This post follows an antibody Fv, made of a VH and a VL chain, against the NusA N-terminal domain-containing protein from Coprobacillaceae.

Target sequence: MASNRKFMSALNALCEEKGIEKDVFLEMLKESIAKAYKKNYMVPEANVRVEINEKTGKIRLFEIRTVVDDLEDEDLEVSLDEAHDINPNYQVGDIVETESDVD

Starting Fv: VH: QVQLQQSGAELMKPGASVKISCKATGYKVKASKLEWVKQRPGHGLEWIGEIKPSRGEINYNEKFKGKATFTADTSSNTAYMQLSSLTSEDSAVYYCARRKRLGTYYIDYWGQGTSVTVSS VL: DIKMTQSPSSMYASLGERVTITCKASQDIIKLLSWFQQKPGKSPKTLIYRASKLMDGVPSRFSGSGSGQDYSLTISSLEYEDMGIYYCLQDRALPLTFGSGTKLEIK

Every structure here is a model and every outcome a score computed from such modelled interfaces, so nothing below has been measured.

The first variant carries two VH substitutions, arginine 55 to phenylalanine in CDR-H2 and threonine 104 to asparagine in CDR-H3, with residues counted straight along each chain. The starting Fv has no modelled pose that can be trusted, so what the old residues touch is unknown. In silico, the variant performs about level with the start, which remains the incumbent. The new pose is no more reliable, so the contacts cannot explain the result.

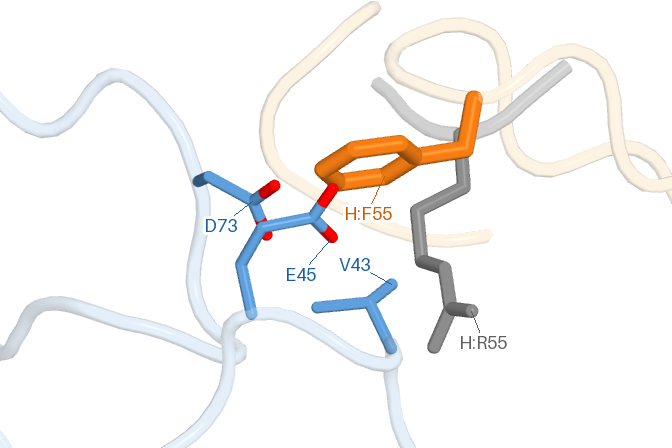
Close-up of VH arginine 55 to phenylalanine, old side chain gray, new one orange and the target's Val43, Glu45 and Asp73 blue, with the old binder laid onto the new pose. These views use one predicted model apiece and draw its polar contacts as dashes; the description keeps to bonds found in a majority of the models.

Another variant of the starting Fv pairs VH lysine 52 to tyrosine, in CDR-H2, with VH leucine 102 to phenylalanine, in CDR-H3. Again, the old contacts cannot be read. This pair outperforms the start in silico and becomes the incumbent. Tyr52 now hydrogen-bonds to the target's Asp73 and Asp75, while Phe102 only grazes Glu82. A likely reason is that tyrosine's hydroxyl suits the acidic groups there, though the two substitutions are not separated.

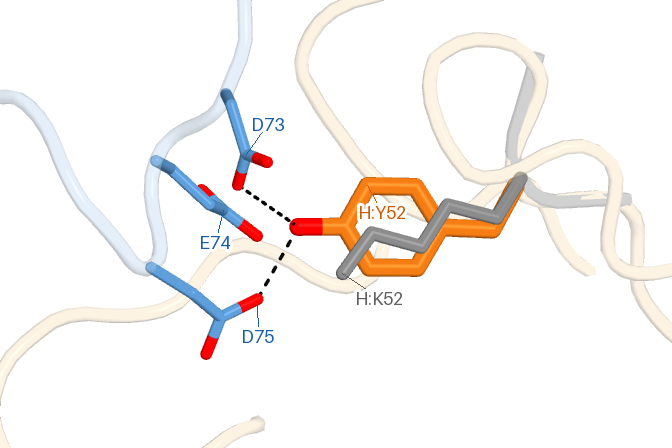
Close-up of VH lysine 52 to tyrosine beside the target's Asp73, Glu74 and Asp75, with the old binder laid onto the new pose.

Two CDR-H3 substitutions come next: VH phenylalanine 102 to isoleucine and VH tyrosine 105 to asparagine. In the incumbent, Phe102 grazes the target's Glu82, and Tyr105 rests against Met42 and Asp75, with a hydrogen bond to Asp75. The variant underperforms in silico, and the incumbent stays. Ile102 finds new packing against Arg65 and Val78, but Asn105 has no steady contact with the target. VL also loses Ile30's packing on Tyr41 and Lys53's salt bridge with Asp101. The small asparagine probably cannot replace tyrosine's broad contact, although the pair leaves the blame shared.

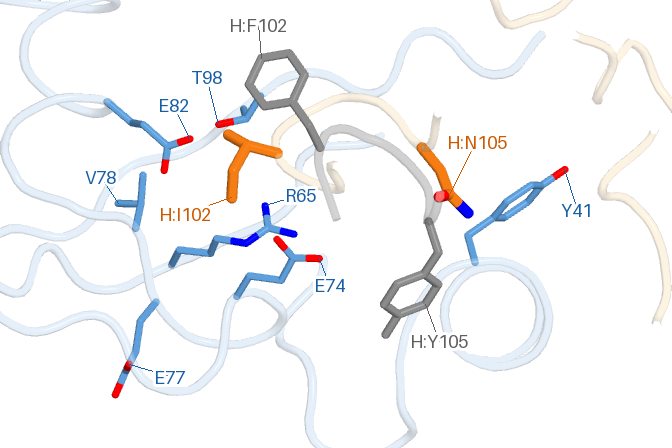
Close-up of VH tyrosine 105 to asparagine and phenylalanine 102 to isoleucine, with target residues including Tyr41, Arg65, Val78 and Glu82.

The next variant changes VH glycine 103 to asparagine and VH isoleucine 107 to lysine, both in CDR-H3. Gly103 lightly touches the target's Tyr37, Tyr41 and Glu63; Ile107 has no steady contact. Together the substitutions are computed to be favorable, and they are carried forward. Asn103 hydrogen-bonds to Glu63 and packs against Glu63 and Thr98, whereas Lys107 still touches nothing. VH Arg101 pays a price, losing its packing on Met42, its salt bridge with Glu63 and a hydrogen bond from its backbone to Glu74. Asparagine plausibly helps by offering a polar side chain where glycine has none, but Lys107's share is unknown.

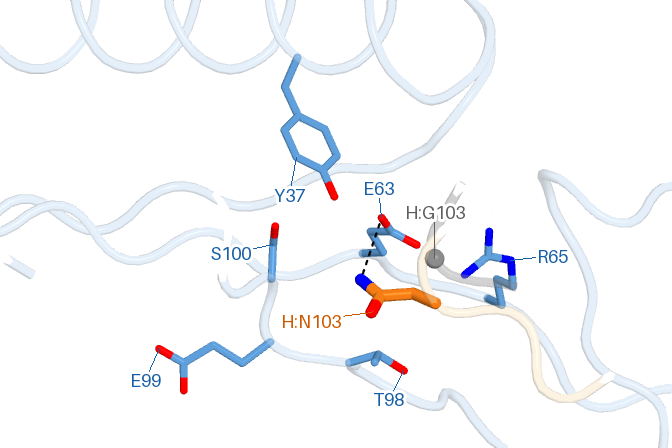
Close-up of VH glycine 103 to asparagine, with the target's Tyr37, Glu63, Arg65, Thr98, Glu99 and Ser100.

In VL, the next substitution is lysine 53 to tyrosine, in CDR-L2. Lys53 forms a salt bridge with the target's Asp101. The variant comes out roughly even with the incumbent, which is kept. Tyr53 hydrogen-bonds to the same aspartate, but the neighboring VL Arg50 loses its own salt bridge with it. Since both lysine and tyrosine can pair with an acid, a near tie is unsurprising.

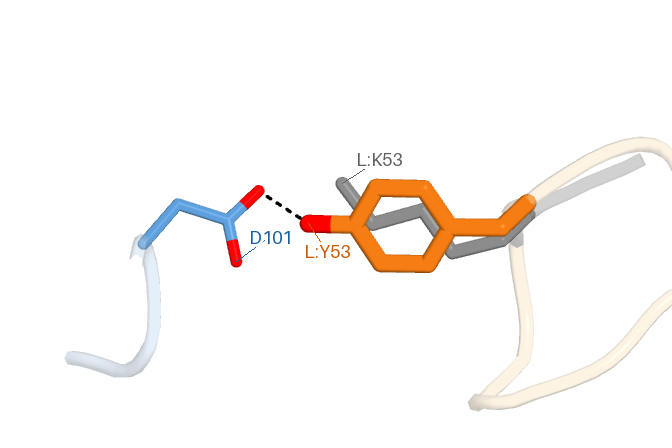
Close-up of VL lysine 53 to tyrosine beside the target's Asp101.

Two more VL substitutions are tried together: leucine 32 to isoleucine in CDR-L1 and lysine 53 to arginine in CDR-L2. Leu32 packs against the target's Tyr41, and Lys53 has its salt bridge with Asp101. In silico there is little to choose between variant and incumbent, so the incumbent stands. Ile32 still packs on Tyr41, Arg53 keeps the salt bridge and adds packing on Asp101, and VL Arg50 gains contact with Val102. Both swaps preserve the character of the side chain, greasy for greasy and positive for positive, which probably explains the small effect.

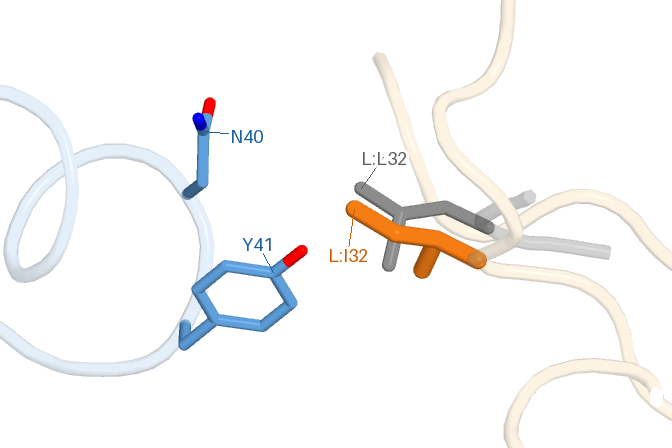
Close-up of VL leucine 32 to isoleucine beside the target's Asn40 and Tyr41.

VH aspartate 108 to arginine, in CDR-H3, is a single substitution at a residue with no steady target contact. It outperforms the incumbent in silico and replaces it. Arg108 touches nothing on the target either, so any benefit is indirect. Elsewhere in VH, Lys28 gains a salt bridge with Glu72, Lys100 gains one with Glu82, and Arg101 packs on Met42. Against that, VH Asn103 loses its packing on Glu63, and VL Ile30 and Leu32 lose theirs on Asn40 and Tyr41. Trading a negative charge for a positive one may suit this acidic target surface even at a distance.

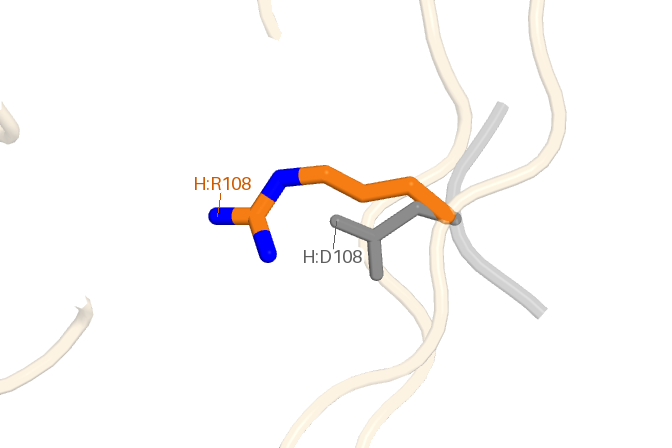
Close-up of VH aspartate 108 to arginine, with no target residue near enough to be drawn.

The next variant takes VH leucine 34 to methionine, in CDR-H1. Leu34 has no steady contact with the target. The result is about even, and the incumbent is unchanged. Met34 makes no steady contact either, and one greasy side chain of similar size has replaced another, so a small effect is what one would expect.

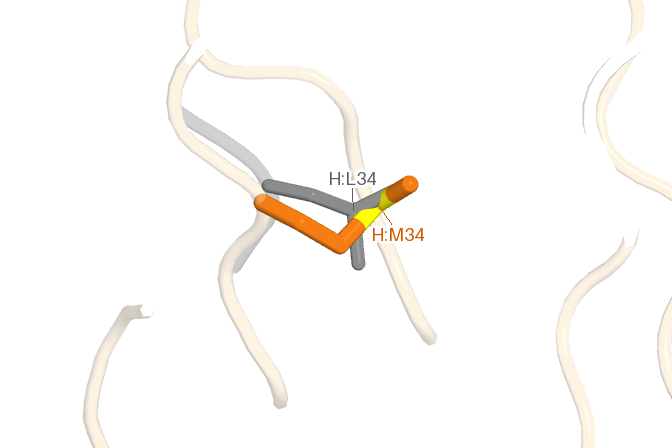
Close-up of VH leucine 34 to methionine, with no target residue near enough to be drawn.

VH tyrosine 105 to serine, in CDR-H3, is now combined with VL arginine 50 to lysine, in CDR-L2. Both old residues meet the target's Asp101, Tyr105 by packing and Arg50 through a salt bridge. The variant neither gains nor loses appreciably in silico, and the incumbent remains. Ser105 touches nothing, while Lys50 keeps the salt bridge, packs on Asp101 and hydrogen-bonds to its backbone. VH Thr104 also picks up packing on Tyr37. Lysine retains the positive charge that an aspartate favors, which may offset the lost tyrosine contact.

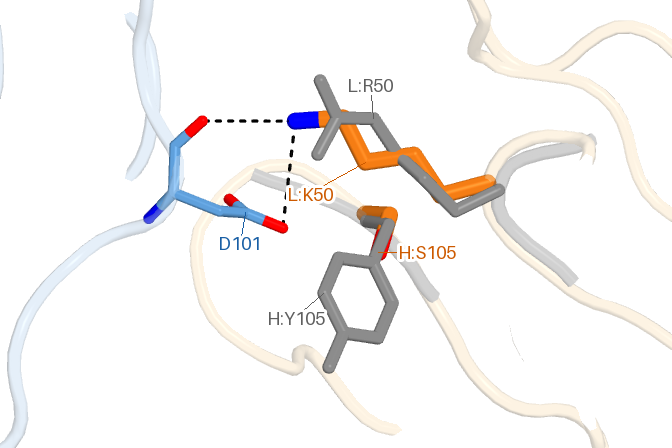
Close-up of VL arginine 50 to lysine and VH tyrosine 105 to serine around the target's Asp101.

The same VH position is tried alone with another side chain: tyrosine 105 to aspartate. As before, Tyr105 packs on the target's Asp101. This substitution is computed to be strongly favorable, far ahead of the incumbent, and it is carried forward. Yet Asp105 makes no steady contact. The visible gains lie elsewhere in VH: Arg55 forms a salt bridge with Asp75 and packs on Glu45 instead of Val43, while Arg101 packs on Val43 but gives up Met42 and a hydrogen bond to the backbone of Tyr41. These shifts do not account for so large an improvement, and the reason stays open.

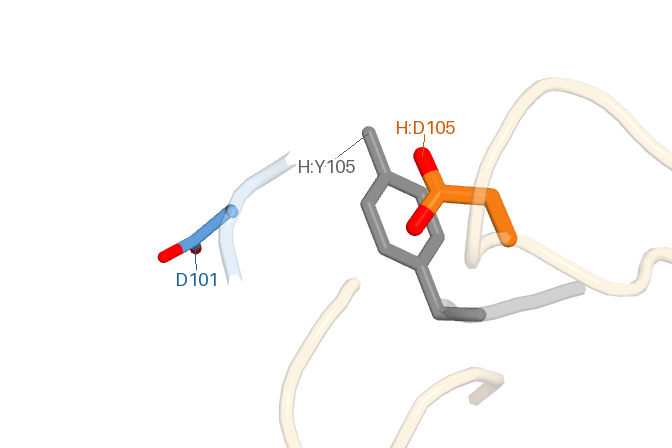
Close-up of VH tyrosine 105 to aspartate near the target's Asp101.

Two VH substitutions follow: serine 32 to lysine in CDR-H1 and asparagine 103 to arginine in CDR-H3. Ser32 hydrogen-bonds to the target's Glu74. Asn103 packs on Glu63 and Ser100 and hydrogen-bonds to Arg65, Thr98, Ser100 and the backbone of Thr98. The variant falls far below the incumbent in silico and is dropped. Lys32 does gain a salt bridge with Glu74, and Arg103 gains one with Asp101 plus a hydrogen bond to the backbone of Glu99. But Asn103's hydrogen bonds are gone, as is VH Arg55's salt bridge with Asp75. Arginine may be too large to reproduce asparagine's compact polar fit, though the pair is not resolved.

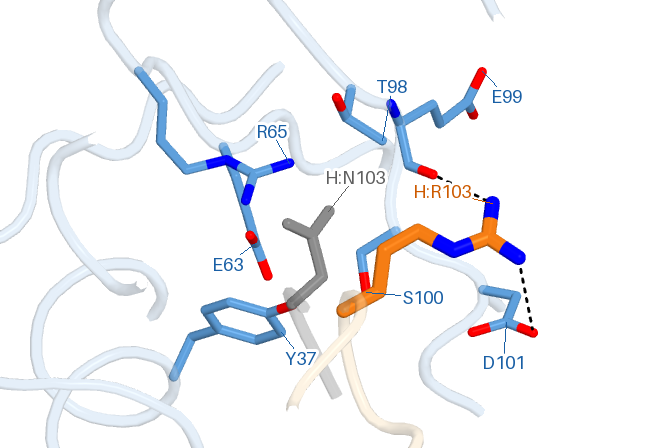
Close-up of VH asparagine 103 to arginine, with target residues including Glu63, Arg65, Thr98, Ser100 and Asp101.

VH arginine 99 to glycine, in CDR-H3, is tried alone. Arg99 makes only slight contact with the target's Glu74. Even so, the substitution is computed to be strongly unfavorable, and the incumbent holds. Gly99 touches nothing. VH Lys28 loses its salt bridge with Glu72 and its packing on Asp70, and Arg55 leaves Glu45 for Val43; new salt bridges from VH Arg98 to Glu74 and VL Arg50 to Asp101 do not compensate. Removing a positive charge beside an acidic residue is a plausible cause, but so slight a contact hardly explains the size of the drop.

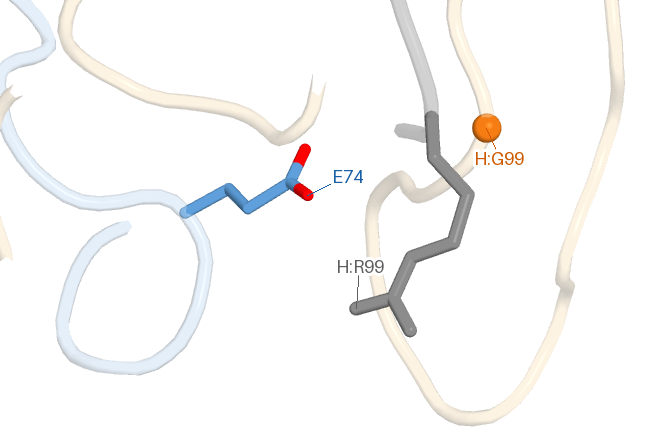
Close-up of VH arginine 99 to glycine beside the target's Glu74.

The next variant returns VH tyrosine 52, in CDR-H2, to lysine. Tyr52 hydrogen-bonds to the target's Asp73 and Asp75 and packs on Asp75. The variant underperforms in silico, leaving the incumbent in place. Lys52 forms salt bridges with both aspartates and packs on Val43, but VH Arg55 loses its salt bridge with Asp73 and its packing on Glu45. VH Ser54 trades a hydrogen bond to the backbone of Glu72 for one to Asp73. Charge alone seems not to replace what an aromatic ring with a hydroxyl provides here.

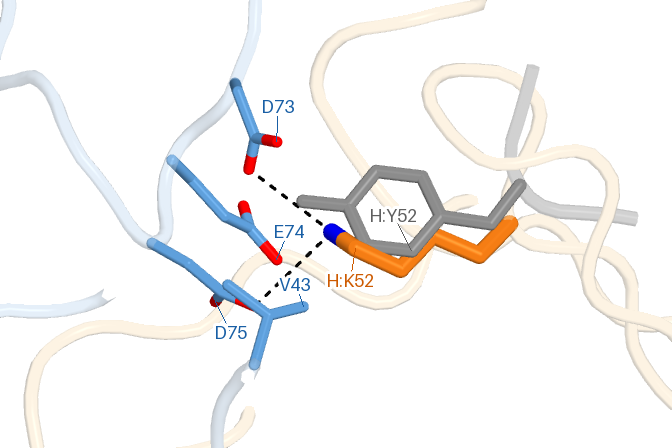
Close-up of VH tyrosine 52 to lysine, with the target's Val43, Asp73, Glu74 and Asp75.

VH lysine 100 to tyrosine, in CDR-H3, changes a residue that forms a salt bridge with the target's Glu82. It is computed to be unfavorable, and the incumbent stays. Tyr100 packs on Glu74 and Glu82 and hydrogen-bonds to Glu82, and VH Phe102 gains packing there too. However, VH Thr104 and Tyr106 lose hydrogen bonds to the backbones of Asp101 and Tyr41, and VL Ile30 loses its packing on Asn40. A neutral tyrosine probably pairs less well with glutamate than a charged lysine does.

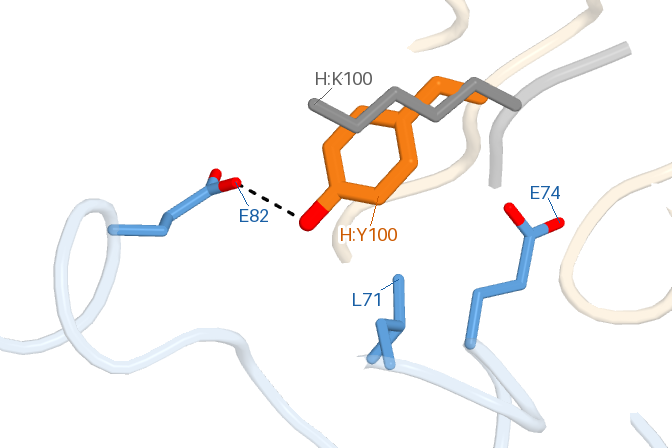
Close-up of VH lysine 100 to tyrosine, with the target's Leu71, Glu74 and Glu82.

Two VL substitutions are paired: leucine 32 to serine in CDR-L1 and arginine 92 to glutamine in CDR-L3. Leu32 packs on the target's Tyr41, and Arg92 hydrogen-bonds to Asn40. This variant trails the incumbent in silico and is not adopted. Neither new residue keeps a steady contact, and VH Thr104 loses its hydrogen bond to the backbone of Asp101. Both replacements are shorter, which may leave them out of reach, but their separate costs are unknown.

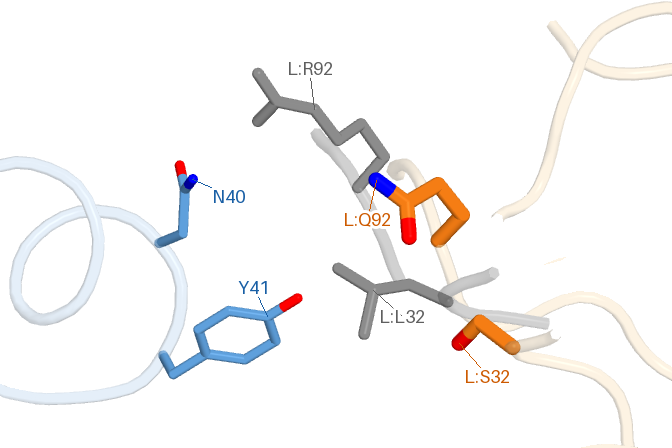
Close-up of VL arginine 92 to glutamine and leucine 32 to serine, with the target's Asn40 and Tyr41.

One substitution in each chain makes up the next variant: VH alanine 31 to valine, in CDR-H1, and VL leucine 32 to histidine, in CDR-L1. Ala31 packs on the target's Leu71 and Glu72 and shares a backbone-to-backbone hydrogen bond with Glu74; Leu32 packs on Tyr41. The combination is computed to be unfavorable, so the incumbent is retained. Locally little is lost: Val31 keeps its contacts and adds packing on Glu74, and His32 adds a hydrogen bond to Tyr41. The losses are elsewhere in VH, where Tyr52 and Arg55 both let go of Asp75. Valine's extra bulk may disturb a close fit, but the pair cannot show which change matters.

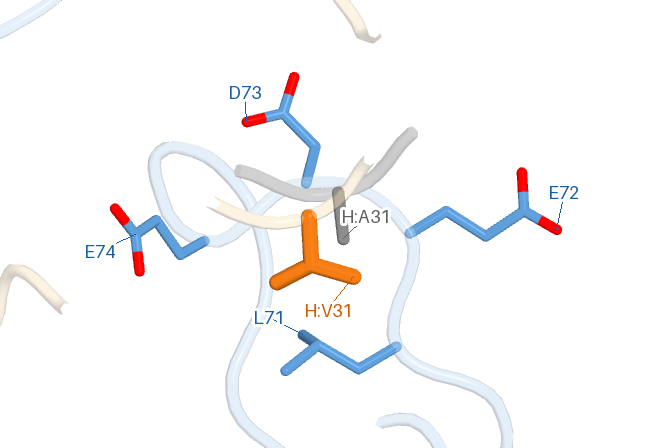
Close-up of VH alanine 31 to valine, with the target's Leu71, Glu72, Asp73 and Glu74.

VH arginine 55 to lysine, in CDR-H2, is joined by VH asparagine 103 to glycine, in CDR-H3. Arg55 packs on the target's Glu45 and forms salt bridges with Asp73 and Asp75; Asn103 has its packing and its network of hydrogen bonds around Arg65, Thr98 and Ser100. In silico the variant is far worse, and the incumbent survives. Lys55 keeps both salt bridges but not the packing, while Gly103 merely brushes Tyr41, Met42 and Glu63. The loss of asparagine's polar side chain is the more visible change, though the pair does not prove it decisive.

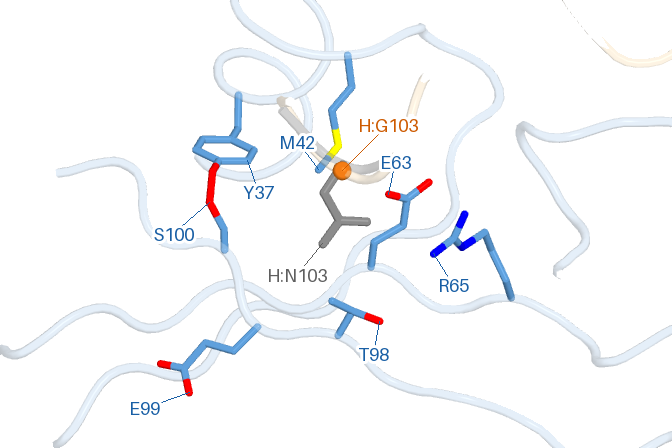
Close-up of VH asparagine 103 to glycine, with target residues including Tyr37, Glu63, Arg65, Thr98 and Ser100.

VL leucine 32 to tyrosine, in CDR-L1, is tested by itself. Leu32 packs on the target's Tyr41. The variant underperforms in silico, and the incumbent is kept. Tyr32 still packs on Tyr41 and even adds a hydrogen bond, but in VH, Tyr52 loses its hydrogen bond to Asp75, Arg55 its packing on Glu45 and Arg101 its packing on Val43. The bulkier side chain may fit less comfortably than leucine.

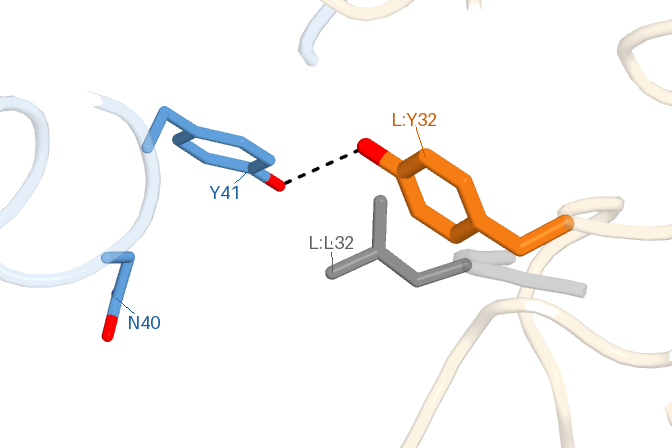
Close-up of VL leucine 32 to tyrosine, with the target's Asn40 and Tyr41.

The best design overall is therefore the variant that brought in VH Asp105, together with the earlier VH substitutions Tyr52, Phe102, Asn103, Lys107 and Arg108. It is predicted to be far better than the start, and its modelled pose is now a confident one.

Final Fv: VH: QVQLQQSGAELMKPGASVKISCKATGYKVKASKLEWVKQRPGHGLEWIGEIYPSRGEINYNEKFKGKATFTADTSSNTAYMQLSSLTSEDSAVYYCARRKRFNTDYKRYWGQGTSVTVSS VL: DIKMTQSPSSMYASLGERVTITCKASQDIIKLLSWFQQKPGKSPKTLIYRASKLMDGVPSRFSGSGSGQDYSLTISSLEYEDMGIYYCLQDRALPLTFGSGTKLEIK

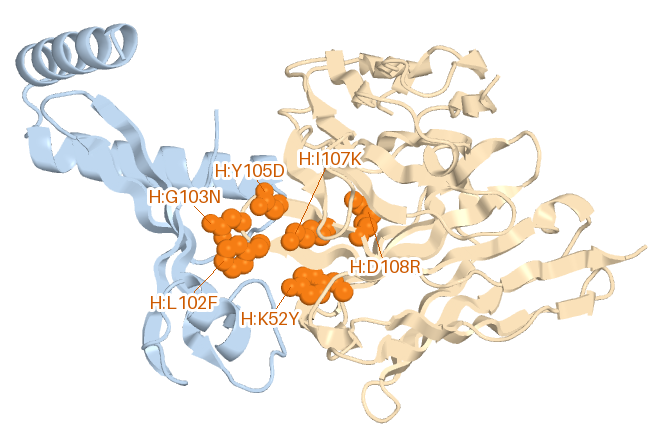
The whole final complex, target pale blue and binder pale orange, with the side chains that differ from the start as orange spheres.

What does this target want from a binder? Above all, the predictions favor positive charge set against its acidic surface. In the final model, VH Lys28 pairs with Asp70 and Glu72, Arg55 with Asp73 and Asp75, Lys100 with Glu82, and Arg101 with Glu63 and Asp75. VH Arg99 belongs with them despite its slight contact, since glycine there is costly.

Charge is not the answer everywhere. VH position 52 favors tyrosine, which hydrogen-bonds to Asp73 and Asp75; lysine makes salt bridges there and still scores worse. VH position 103 appears to want a compact polar side chain such as asparagine, reaching Arg65, Thr98 and Ser100. Glycine and arginine both accompany large losses, though each came with a second substitution.

In VL, position 32 favors a modest greasy side chain against Tyr41. Isoleucine is tolerated alongside a change at position 53, tyrosine is worse on its own, and serine and histidine appear only in losing pairs. Near Asp101, VL positions 50 and 53 look forgiving as long as the side chain can still pair with an acid.

VH position 105 favors aspartate by a wide margin, for reasons the contacts do not reveal. VH Arg108 helps without touching the target, so residues outside the contact surface deserve attention too. The things to avoid are stripping positive charge from CDR-H3, adding bulk at VL position 32, and assuming that a new salt bridge or hydrogen bond must improve the predicted binding.